Side-chain swaps in a minibinder against a bacterial cysteine-rich small domain-containing protein

The target was a cysteine-rich small domain-containing protein from bacteria.

Target sequence: MGYETWVQEHATAHKKIIDKLLQQGYDKEQIIDYFDFENMKEKESDFCPLYAKNKKCHDMEELNCYLCSCPNFRFNDKGIKKIDNKTQFSYCSIESKDGRQGIYGEKIHQDCSGCTVPHHRAYVQKHFDLDWAKIMQVCKV

Starting binder sequence: GELSLLPSGMSEEESRKMIDEIYEDFIEAVKERGLDIEEEFSEEEIKEAIKIIFRIFPPYHHAYRFLLEYPEDAIEIIKEIKQ

The predicted pose of the binder on its target:
Amino acid sequence: MGYETWVQEHATAHKKIIDKLLQQGYDKEQIIDYFDFENMKEKESDFCPLYAKNKKCHDMEELNCYLCSCPNFRFNDKGIKKIDNKTQFSYCSIESKDGRQGIYGEKIHQDCSGCTVPHHRAYVQKHFDLDWAKIMQVCKV
Amino acid sequence: GELSLLPSGMSEEESRKMIDEIYEDFIEAVKERGLDIEEEFSEEEIKEAIKIIFRIFPPYHHAYRFLLEYPEDAIEIIKEIKQ
């Protein structure tokens, strides 16, 4: 399963939750609070396999899951371009200081394991749209 | 060099424990498909490759689903990493 298939399936799961919350009368701030790790782990156990393990993907006192995968992530499952005989498959559009280039064999991928940018509540508020897929449509390059 | 695992701020002990759990889930998925990777690679080699897979496929639930739902493809990536 490449990035594109994952994005499509995740968009479906995300939209299902949003439709439910809107039907229950949630406003923007309530939706953002709903996507806090502790609440999502309890109420949406199928949204992320880490919830069953009681593990946050990053060590943060408050971790928000609304913008999971990050709107700054850029990818193409067929490769973006060649760099020094290697094929780049992903990069960060903002070159986050907490990210790095991951190289394995002849492939280059963006390593975001040290980066928490999309998980901060203030970031989610600033980049919010009810349609997660719309936020992420720029990610496929 | 040895790759640090998984998310920033996680202790080495927590990281090792999480990799052990992912490894067990992955090996189970491999066996359910009638596949075998353990004759070709050691447990440690597979765990090191799993760490790489989690760096390739942010977010981590993408990488985790990849290992569980597409173990044939994951085995191919592990072979590529070790070659």
């Amino acid at each position: 399963m490449g990035y594109e298939t994952w994005v499509q399936e995740h968009a479906t799961a995300h939209k299902k939750i949003i439709d439910k919350l809107l039907q229950q009368g949630y406003d923007k701030e309530q939706i953002i609070d709903y996507f806090d790790f502790e609440n999502m782990k309890e109420k949406e156990s199928d949204f992320c396999p880490l919830y069953a393990k009681n593990k946050k993907c990053h060590d943060m006192e408050e971790l928000n899951c609304y913008l999971c995968s990050c709107p700054n992530f850029r990818f193409n499952d067929k490769g973006i371009k060649k760099i020094d005989n290697k094929t780049q498959f992903s990069y960060c559009s903002i070159e986050s200081k907490d990210g790095r280039q991951g190289i394995y064999g002849e492939k280059i991928h963006q390593d975001c394991s040290g980066c928490t940018v999309p998980h901060h509540r203030a970031y989610v508020q600033k980049h919010f749209d009810l349609d997660w897929a719309k936020i992420m449509q720029v990610c496929k390059v | 060099g040895e790759l640090s695992l998984l998310p920033s701020g996680m202790s080495e002990e927590e990281s090792r424990k999480m990799i052990d759990e992912i490894y067990e889930d992955f090996i189970e998925a491999v066996k359910e498909r009638g596949l075998d990777i353990e004759e070709e690679f050691s447990e440690e080699e597979i765990k090191e490759a799993i760490k790489i897979i989690f760096r390739i496929f942010p977010p981590y639930h993408h990488a985790y689903r990849f290992l569980l739902e597409y173990p044939e493809d994951a085995i191919e990536i592990i072979k590529e990493i070790k070659q």

Nothing was measured experimentally; all structures and binding effects were computational predictions.

1. Relative to the parent (the best design so far, here the starting sequence), G9F/I52L/Y60N was predicted to bind far worse. Binder Gly9 had grazed target Asp59, Ile52 had rested on target Tyr104, and Tyr60 had covered target Leu50 and Cys57. No reliable bound structure emerged. Losing an aromatic ring or crowding the glycine's loop could each have contributed.

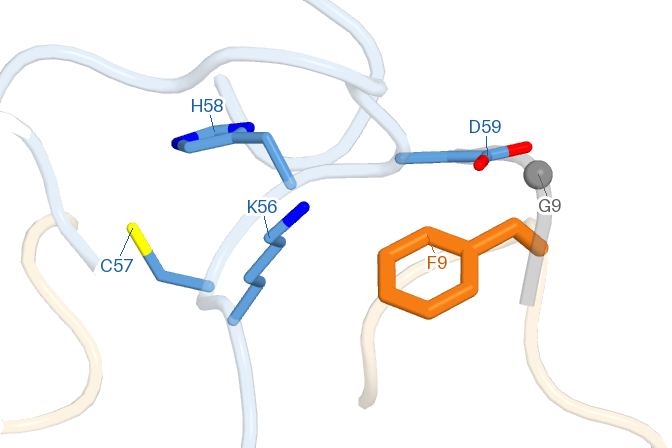
G9F near target Lys56, Cys57, His58 and Asp59, with the old side chain gray, the new one orange and target residues blue. Only one of the repeated predictions is pictured each time, with dashes for its possible hydrogen bonds; the description keeps to bonds found in a majority of the models.

2. For R55N/Y64F, predicted affinity went down. Binder Arg55 had formed a salt bridge with target Asp111 and a hydrogen bond to target Ser113, while Tyr64 lay against target Pro49, Leu50 and Lys53. The variant could not be placed with confidence, but a short, neutral asparagine would be unable to keep that bridge.

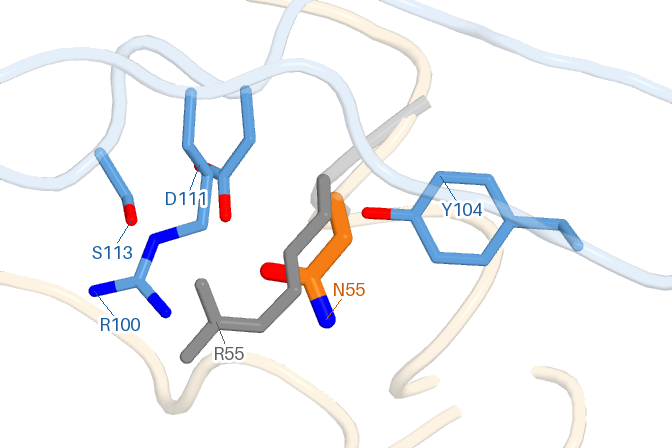
R55N with target Arg100, Tyr104, Asp111 and Ser113.

3. With P7I/I52R/I56L installed, the binder was expected to prove far inferior. Its Pro7 had touched target Cys57, and both isoleucines in helix 2 had leaned on target Tyr104, with Ile56 also reaching target His109. The new arrangement was uncertain, although added charge and altered branching may have spoiled this hydrophobic fit.

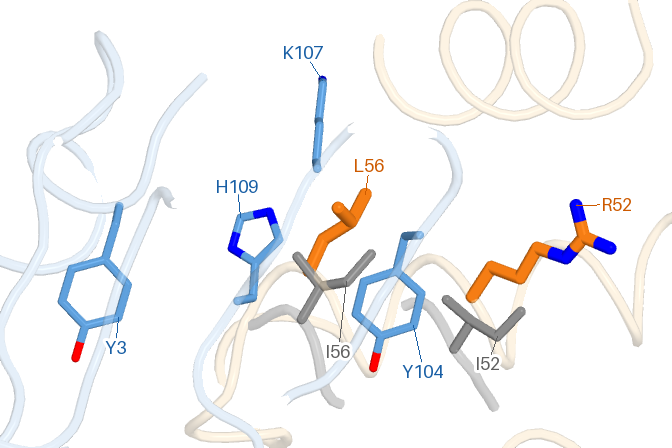
I56L and I52R with target Tyr3, Tyr104, Lys107 and His109.

4. Compared with the parent, R65E was predicted to bind about equally well, and it was not kept. This helix 3 position exchanged a salt bridge with target Glu9 for a nearby like charge, left target Met1 and gained a hydrogen bond to target Trp6. Some contacts with target Tyr3 also lapsed. Either the bridge contributed little or the new bond compensated.

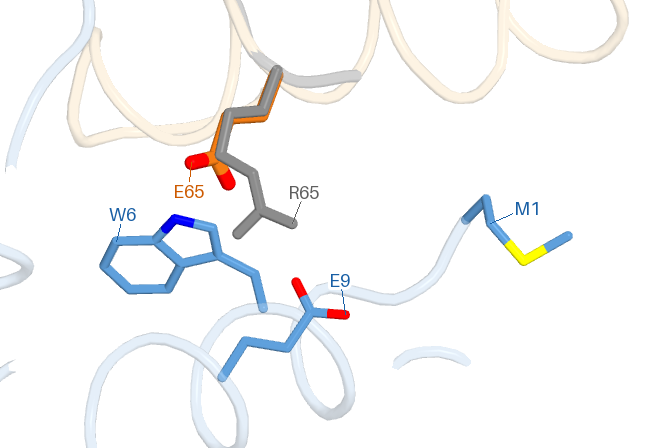
R65E with target Met1, Trp6 and Glu9.

5. The swaps P7Q/R55E/Y70W lowered computed affinity, and no dependable complex was obtained. Binder Pro7 and Tyr70 had contacted target Cys57 and Met1, respectively. Glutamate at position 55 put an acid where arginine had paired with target Asp111, a plausible penalty that could not be separated from the loop swaps.

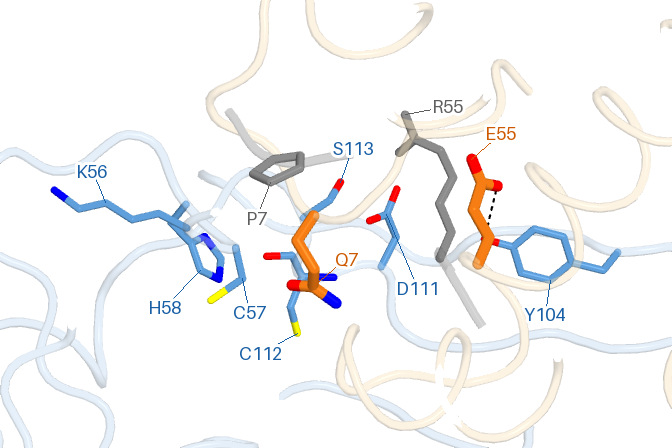
R55E and P7Q with target Cys57, Tyr104, Asp111 and Ser113.

6. With P7T/E80W in place, the binder was predicted to be superior, and it became the parent. Its Thr7 only brushed target Cys57 and Ser113. In helix 4, position 80 gave up a salt bridge with target Lys107 and instead laid an indole against that lysine and target Tyr104. Binder Glu21 also gained a bridge to target Lys53. Broader nonpolar contact may explain the gain, though neither swap was tested alone.

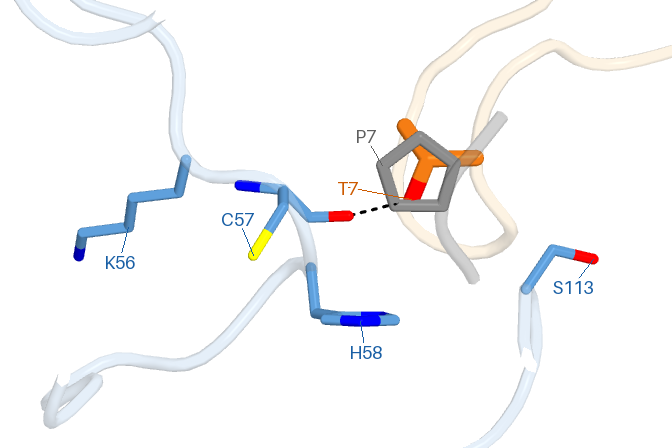
P7T with target Lys56, Cys57, His58 and Ser113.

7. Relative to this parent, T7F/R65W/K79R was predicted to bind worse. Binder Phe7 reached target Leu50 and Cys57, Trp65 lay against target Glu9 without the former charge pairing, and position 79 still had no lasting contact. Binder His61 lost its hydrogen bond to the backbone of target Phe47, and Trp80 left target Tyr104, suggesting that the added bulk disturbed the fit elsewhere.

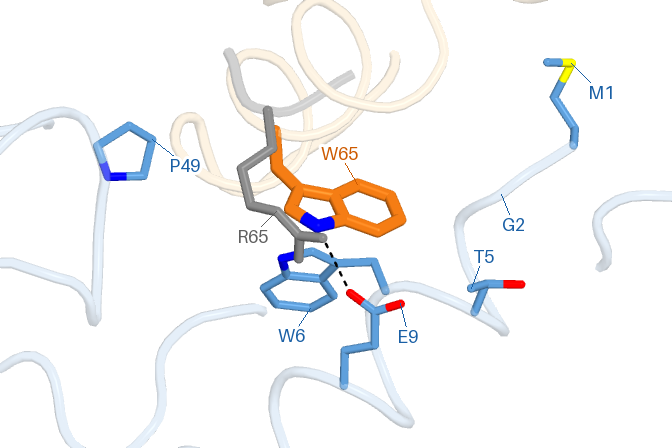
R65W with target Met1, Thr5, Trp6 and Glu9.

8. For H62K/F66I, predicted affinity fell sharply. In helix 3, His62 had nestled against target Tyr3 and Trp6 and hydrogen-bonded to the backbone of target Met1, a residue that binder Phe66 also touched. The variant had no trustworthy bound model, but a flexible, charged lysine seemed a poor substitute for a compact ring among aromatics.

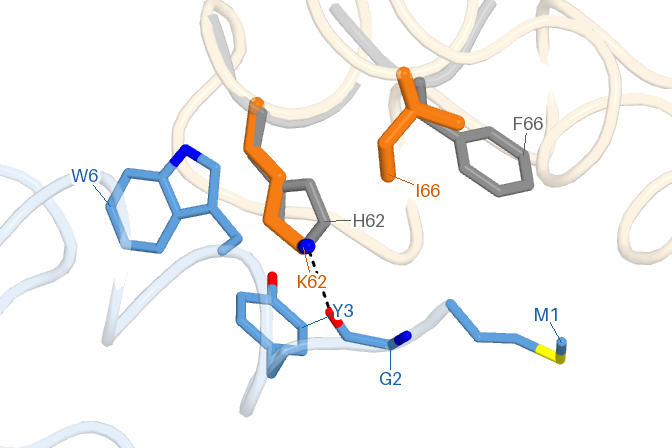
H62K and F66I with target Met1, Gly2, Tyr3 and Trp6.

9. With P59S installed, the design was expected to be a better binder, and the swap was carried forward. The loop proline had sat against target Trp6 and Ser69, whereas serine only skimmed target Cys68 and Ser69. Binder Ile56 and Phe57 gained contact with target Tyr3 and Met1, respectively, while Arg65 lost its bridge to target Glu9. Releasing the proline's backbone constraint perhaps let neighbouring residues settle more favorably.

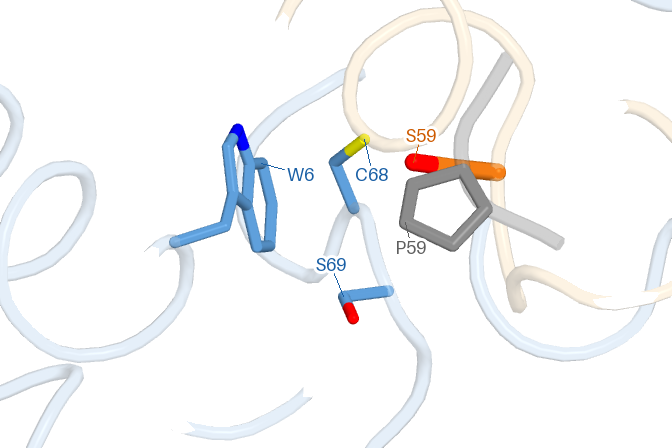
P59S with target Trp6, Cys68 and Ser69.

10. Against the new parent, F57D/Y64W/R65P was predicted to bind far worse, with no credible placement. Binder Phe57 had covered target Met1 and Tyr3, Tyr64 had met target Pro49 and Lys53, and Arg65 had engaged target Trp6 and the Asp46 backbone. An acid on a nonpolar patch, a larger ring and a proline within helix 3 were all possible liabilities.

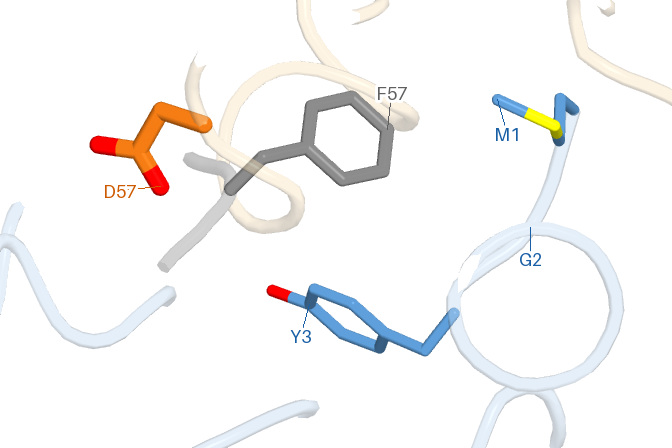
F57D with target Met1, Gly2 and Tyr3.

11. The pair E69N/Y70F left computed affinity about level and was not retained. Binder Asn69 replaced a like-charge approach to target Glu9 with a hydrogen bond. Binder Phe70 stayed on target Thr5 but, lacking a hydroxyl, lost its own bond to the same glutamate. The two effects may have cancelled.

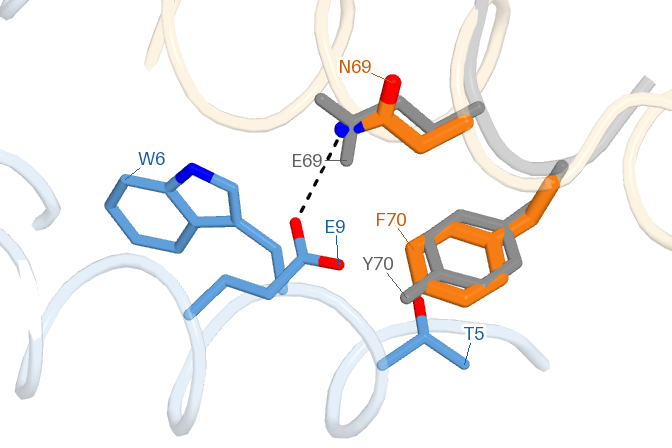
Y70F and E69N with target Thr5, Trp6 and Glu9.

12. Carrying R55M/Y60H/Y70F, the binder was predicted to be markedly inferior. Its Met55 touched target Tyr104 and Asp111 but could form no salt bridge, and the smaller His60 kept target Cys57 while losing Leu50. Binder Phe70 lay against target Thr5 and Glu9. Since Y70F had been tolerated alongside E69N, the losses at positions 55 and 60 were the likelier causes.

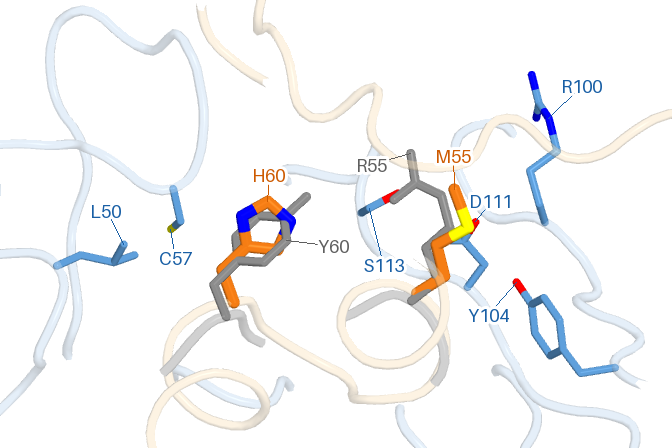
R55M and Y60H with target Leu50, Cys57, Tyr104 and Asp111.

13. Relative to the parent, M10E/F66D/W80P was predicted to bind much more weakly. Binder position 10 lost contact with target Lys55, and position 66 shifted from target Gly2 to a hydrogen bond with the Met1 backbone. Proline at 80 abandoned target Tyr104 and Lys107 and may have distorted helix 4. The bridge from binder Arg55 to target Asp111 also disappeared.

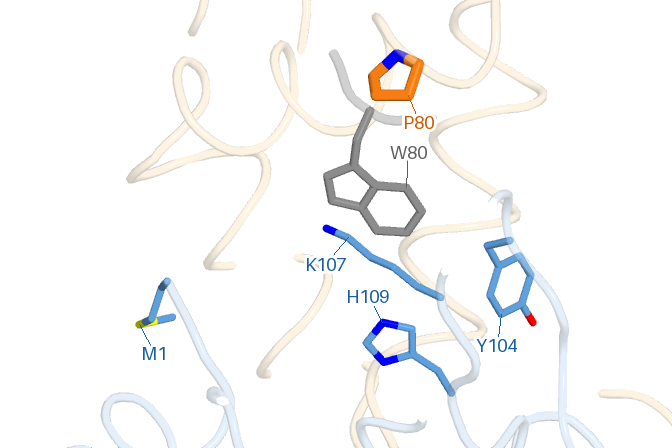
W80P with target Met1, Tyr104, Lys107 and His109.

14. For H61D/F66L/D73E, predicted affinity went up, making this variant the parent. Binder Asp61 stayed against target Trp6, Cys48 and Pro49 and hydrogen-bonded to Trp6 instead of the Phe47 backbone; a carboxylate is a natural acceptor for an indole NH. Binder Leu66 scarcely reached target Met1, but the longer Glu73 bonded to that residue's backbone, where aspartate had made no steady contact. Either new bond could have helped.

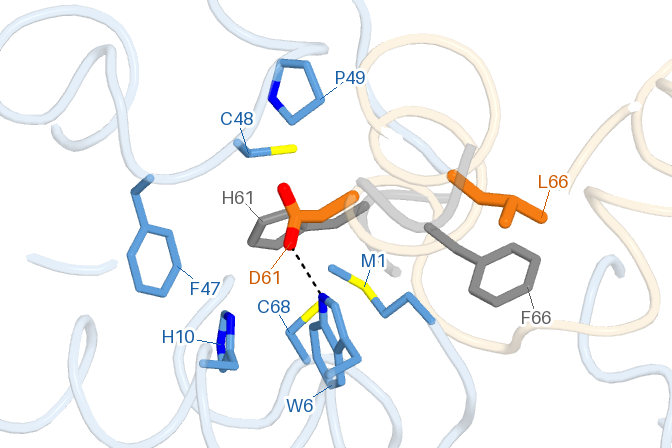
H61D and F66L with target Met1, Trp6, Phe47, Cys48 and Pro49.

15. With S8D/R65W installed, the binder was expected to prove inferior. Its loop position 8 traded contact with target Gly114 for a hydrogen bond to target His58. Binder Trp65 spread over target Thr5, Trp6 and Glu9, bonding to the last, but forfeited arginine's bond to the target Asp46 backbone. Despite new salt bridges elsewhere, losses such as binder Tyr60 leaving target Cys57 may have outweighed the gains.

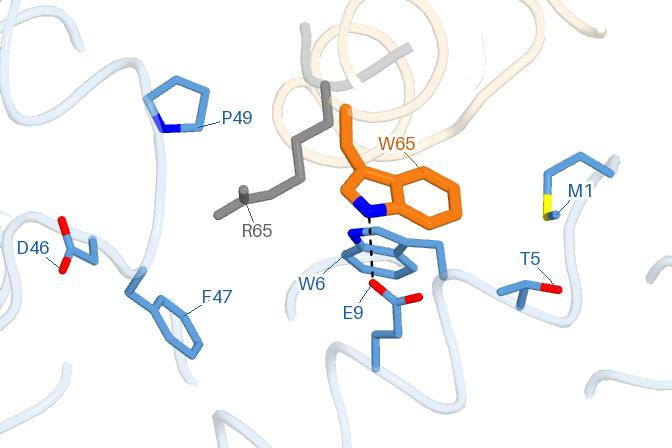
R65W with target Thr5, Trp6, Glu9 and Asp46.

16. Compared with the same parent, S8D/R65W/Y70R was predicted to bind worse. Binder Trp65 behaved as in the preceding variant, while Asp8 paired with target Arg100 but approached the like-charged Asp111. Binder position 70 left target Met1 for a salt bridge with target Glu9, and His62 also lost its hold on that methionine. The added charge pairs apparently did not compensate for loosening the target's N-terminus.

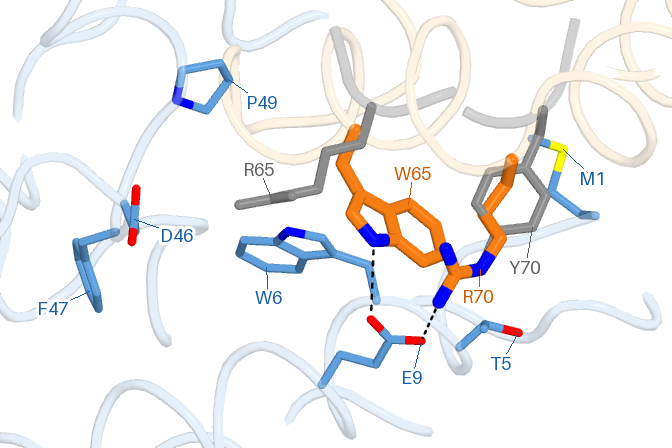
R65W and Y70R with target Met1, Trp6, Glu9 and Asp46.

17. The swaps D61T/Y70H/E73D reduced computed affinity. Binder Thr61 kept target Cys48 and Pro49 but lost Trp6, and His70 left target Met1 to graze Glu9. The shortened Asp73 still touched target Met1, but neither it nor binder His62 bonded to that backbone. This was consistent with a role for the parent's hydrogen bonds, without isolating any.

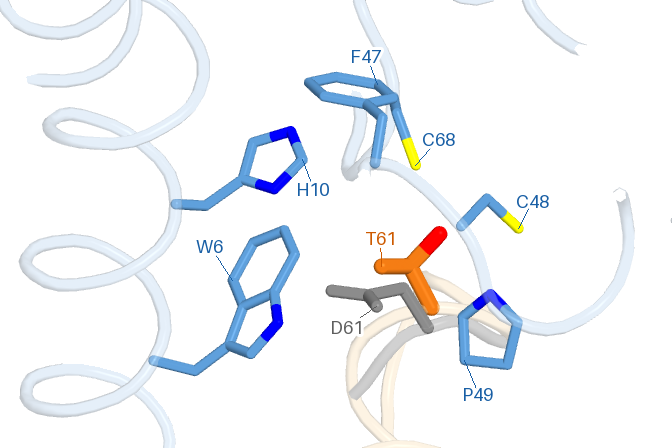
D61T with target Trp6, His10, Cys48 and Pro49.

18. With F54N alone, the binder was predicted to be far inferior. Its Phe54 had merely brushed target Ser113, and asparagine made no stable contact, so direct interactions did not explain the drop. The ring may have supported the binder's fold from helix 2, which would fit the loss of contact between binder Asp61 and target Cys48, and between binder Tyr64 and target Leu50.

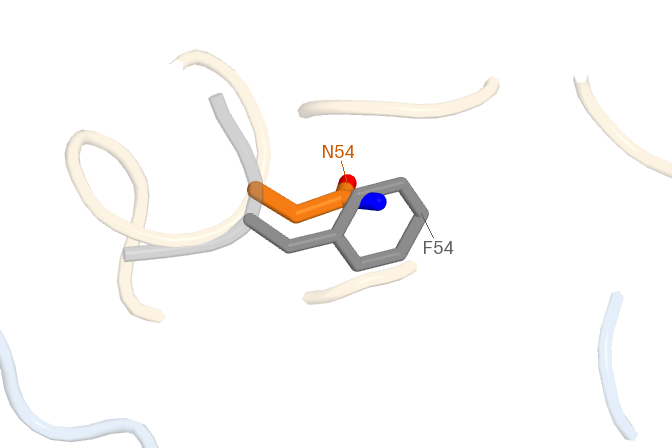
F54N, with no target residue near enough to be drawn.

19. Relative to the parent, H62F/R65W was predicted to bind far worse. Binder Phe62 remained against target Tyr3 and Trp6 but could not reproduce histidine's hydrogen bonds to the backbone of target Met1 and Gly2. Binder Trp65 again bonded to target Glu9 instead of Asp46, and Ile56 lost its backbone bond to target Tyr3. The drop exceeded those of the other R65W variants, suggesting that a ring alone was insufficient at position 62.

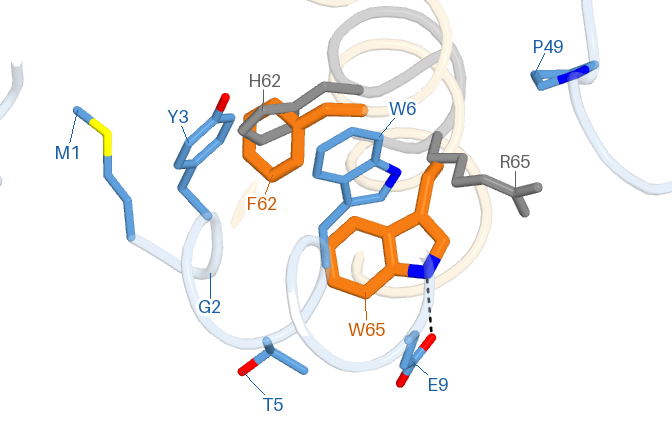
H62F and R65W with target Met1, Gly2, Tyr3, Trp6 and Glu9.

The best design overall was variant 14, which carried P7T/P59S/H61D/F66L/D73E/E80W. It had a confidently modelled interface and was predicted to bind far better than the starting binder.

Final binder sequence: GELSLLTSGMSEEESRKMIDEIYEDFIEAVKERGLDIEEEFSEEEIKEAIKIIFRIFPSYDHAYRLLLEYPEEAIEIIKWIKQ

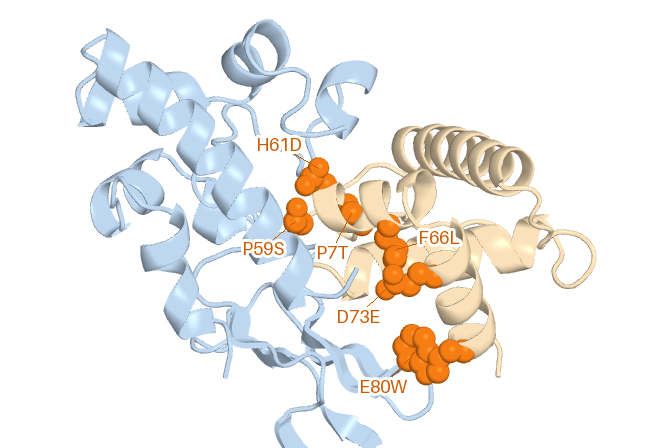
The whole final complex, with the target pale blue, the binder pale orange and side chains that differ from the start as orange spheres.

The predictions favored an interface carried by helices 2 and 3 and the loop between them. On one side, hydrophobic Ile52, Ile56 and Trp80 gathered around target Tyr104, and Arg55 supplied a positive charge for target Asp111. On another, aromatic Tyr60 and Tyr64 covered target Leu50, near a salt bridge from binder Asp25 to target Lys53. In the loop, Phe57 and Pro58 provided nonpolar contact, and serine was preferred to proline at 59, the only gain traced to a single swap. The target's N-terminal region appeared to reward well-placed hydrogen bonds: Asp61 to target Trp6, and His62 and Glu73 to the target Met1 backbone.

The predictions disfavored replacing binder Phe54 with a small polar residue, although it hardly met the target. On the less direct evidence of combined swaps, they also argued against removing the positive charge at 55, shrinking Tyr60, replacing His62, placing tryptophan at 65 or introducing proline into a helix. Extra contacts were generally not favored when they came at the expense of this central packing and hydrogen bonding.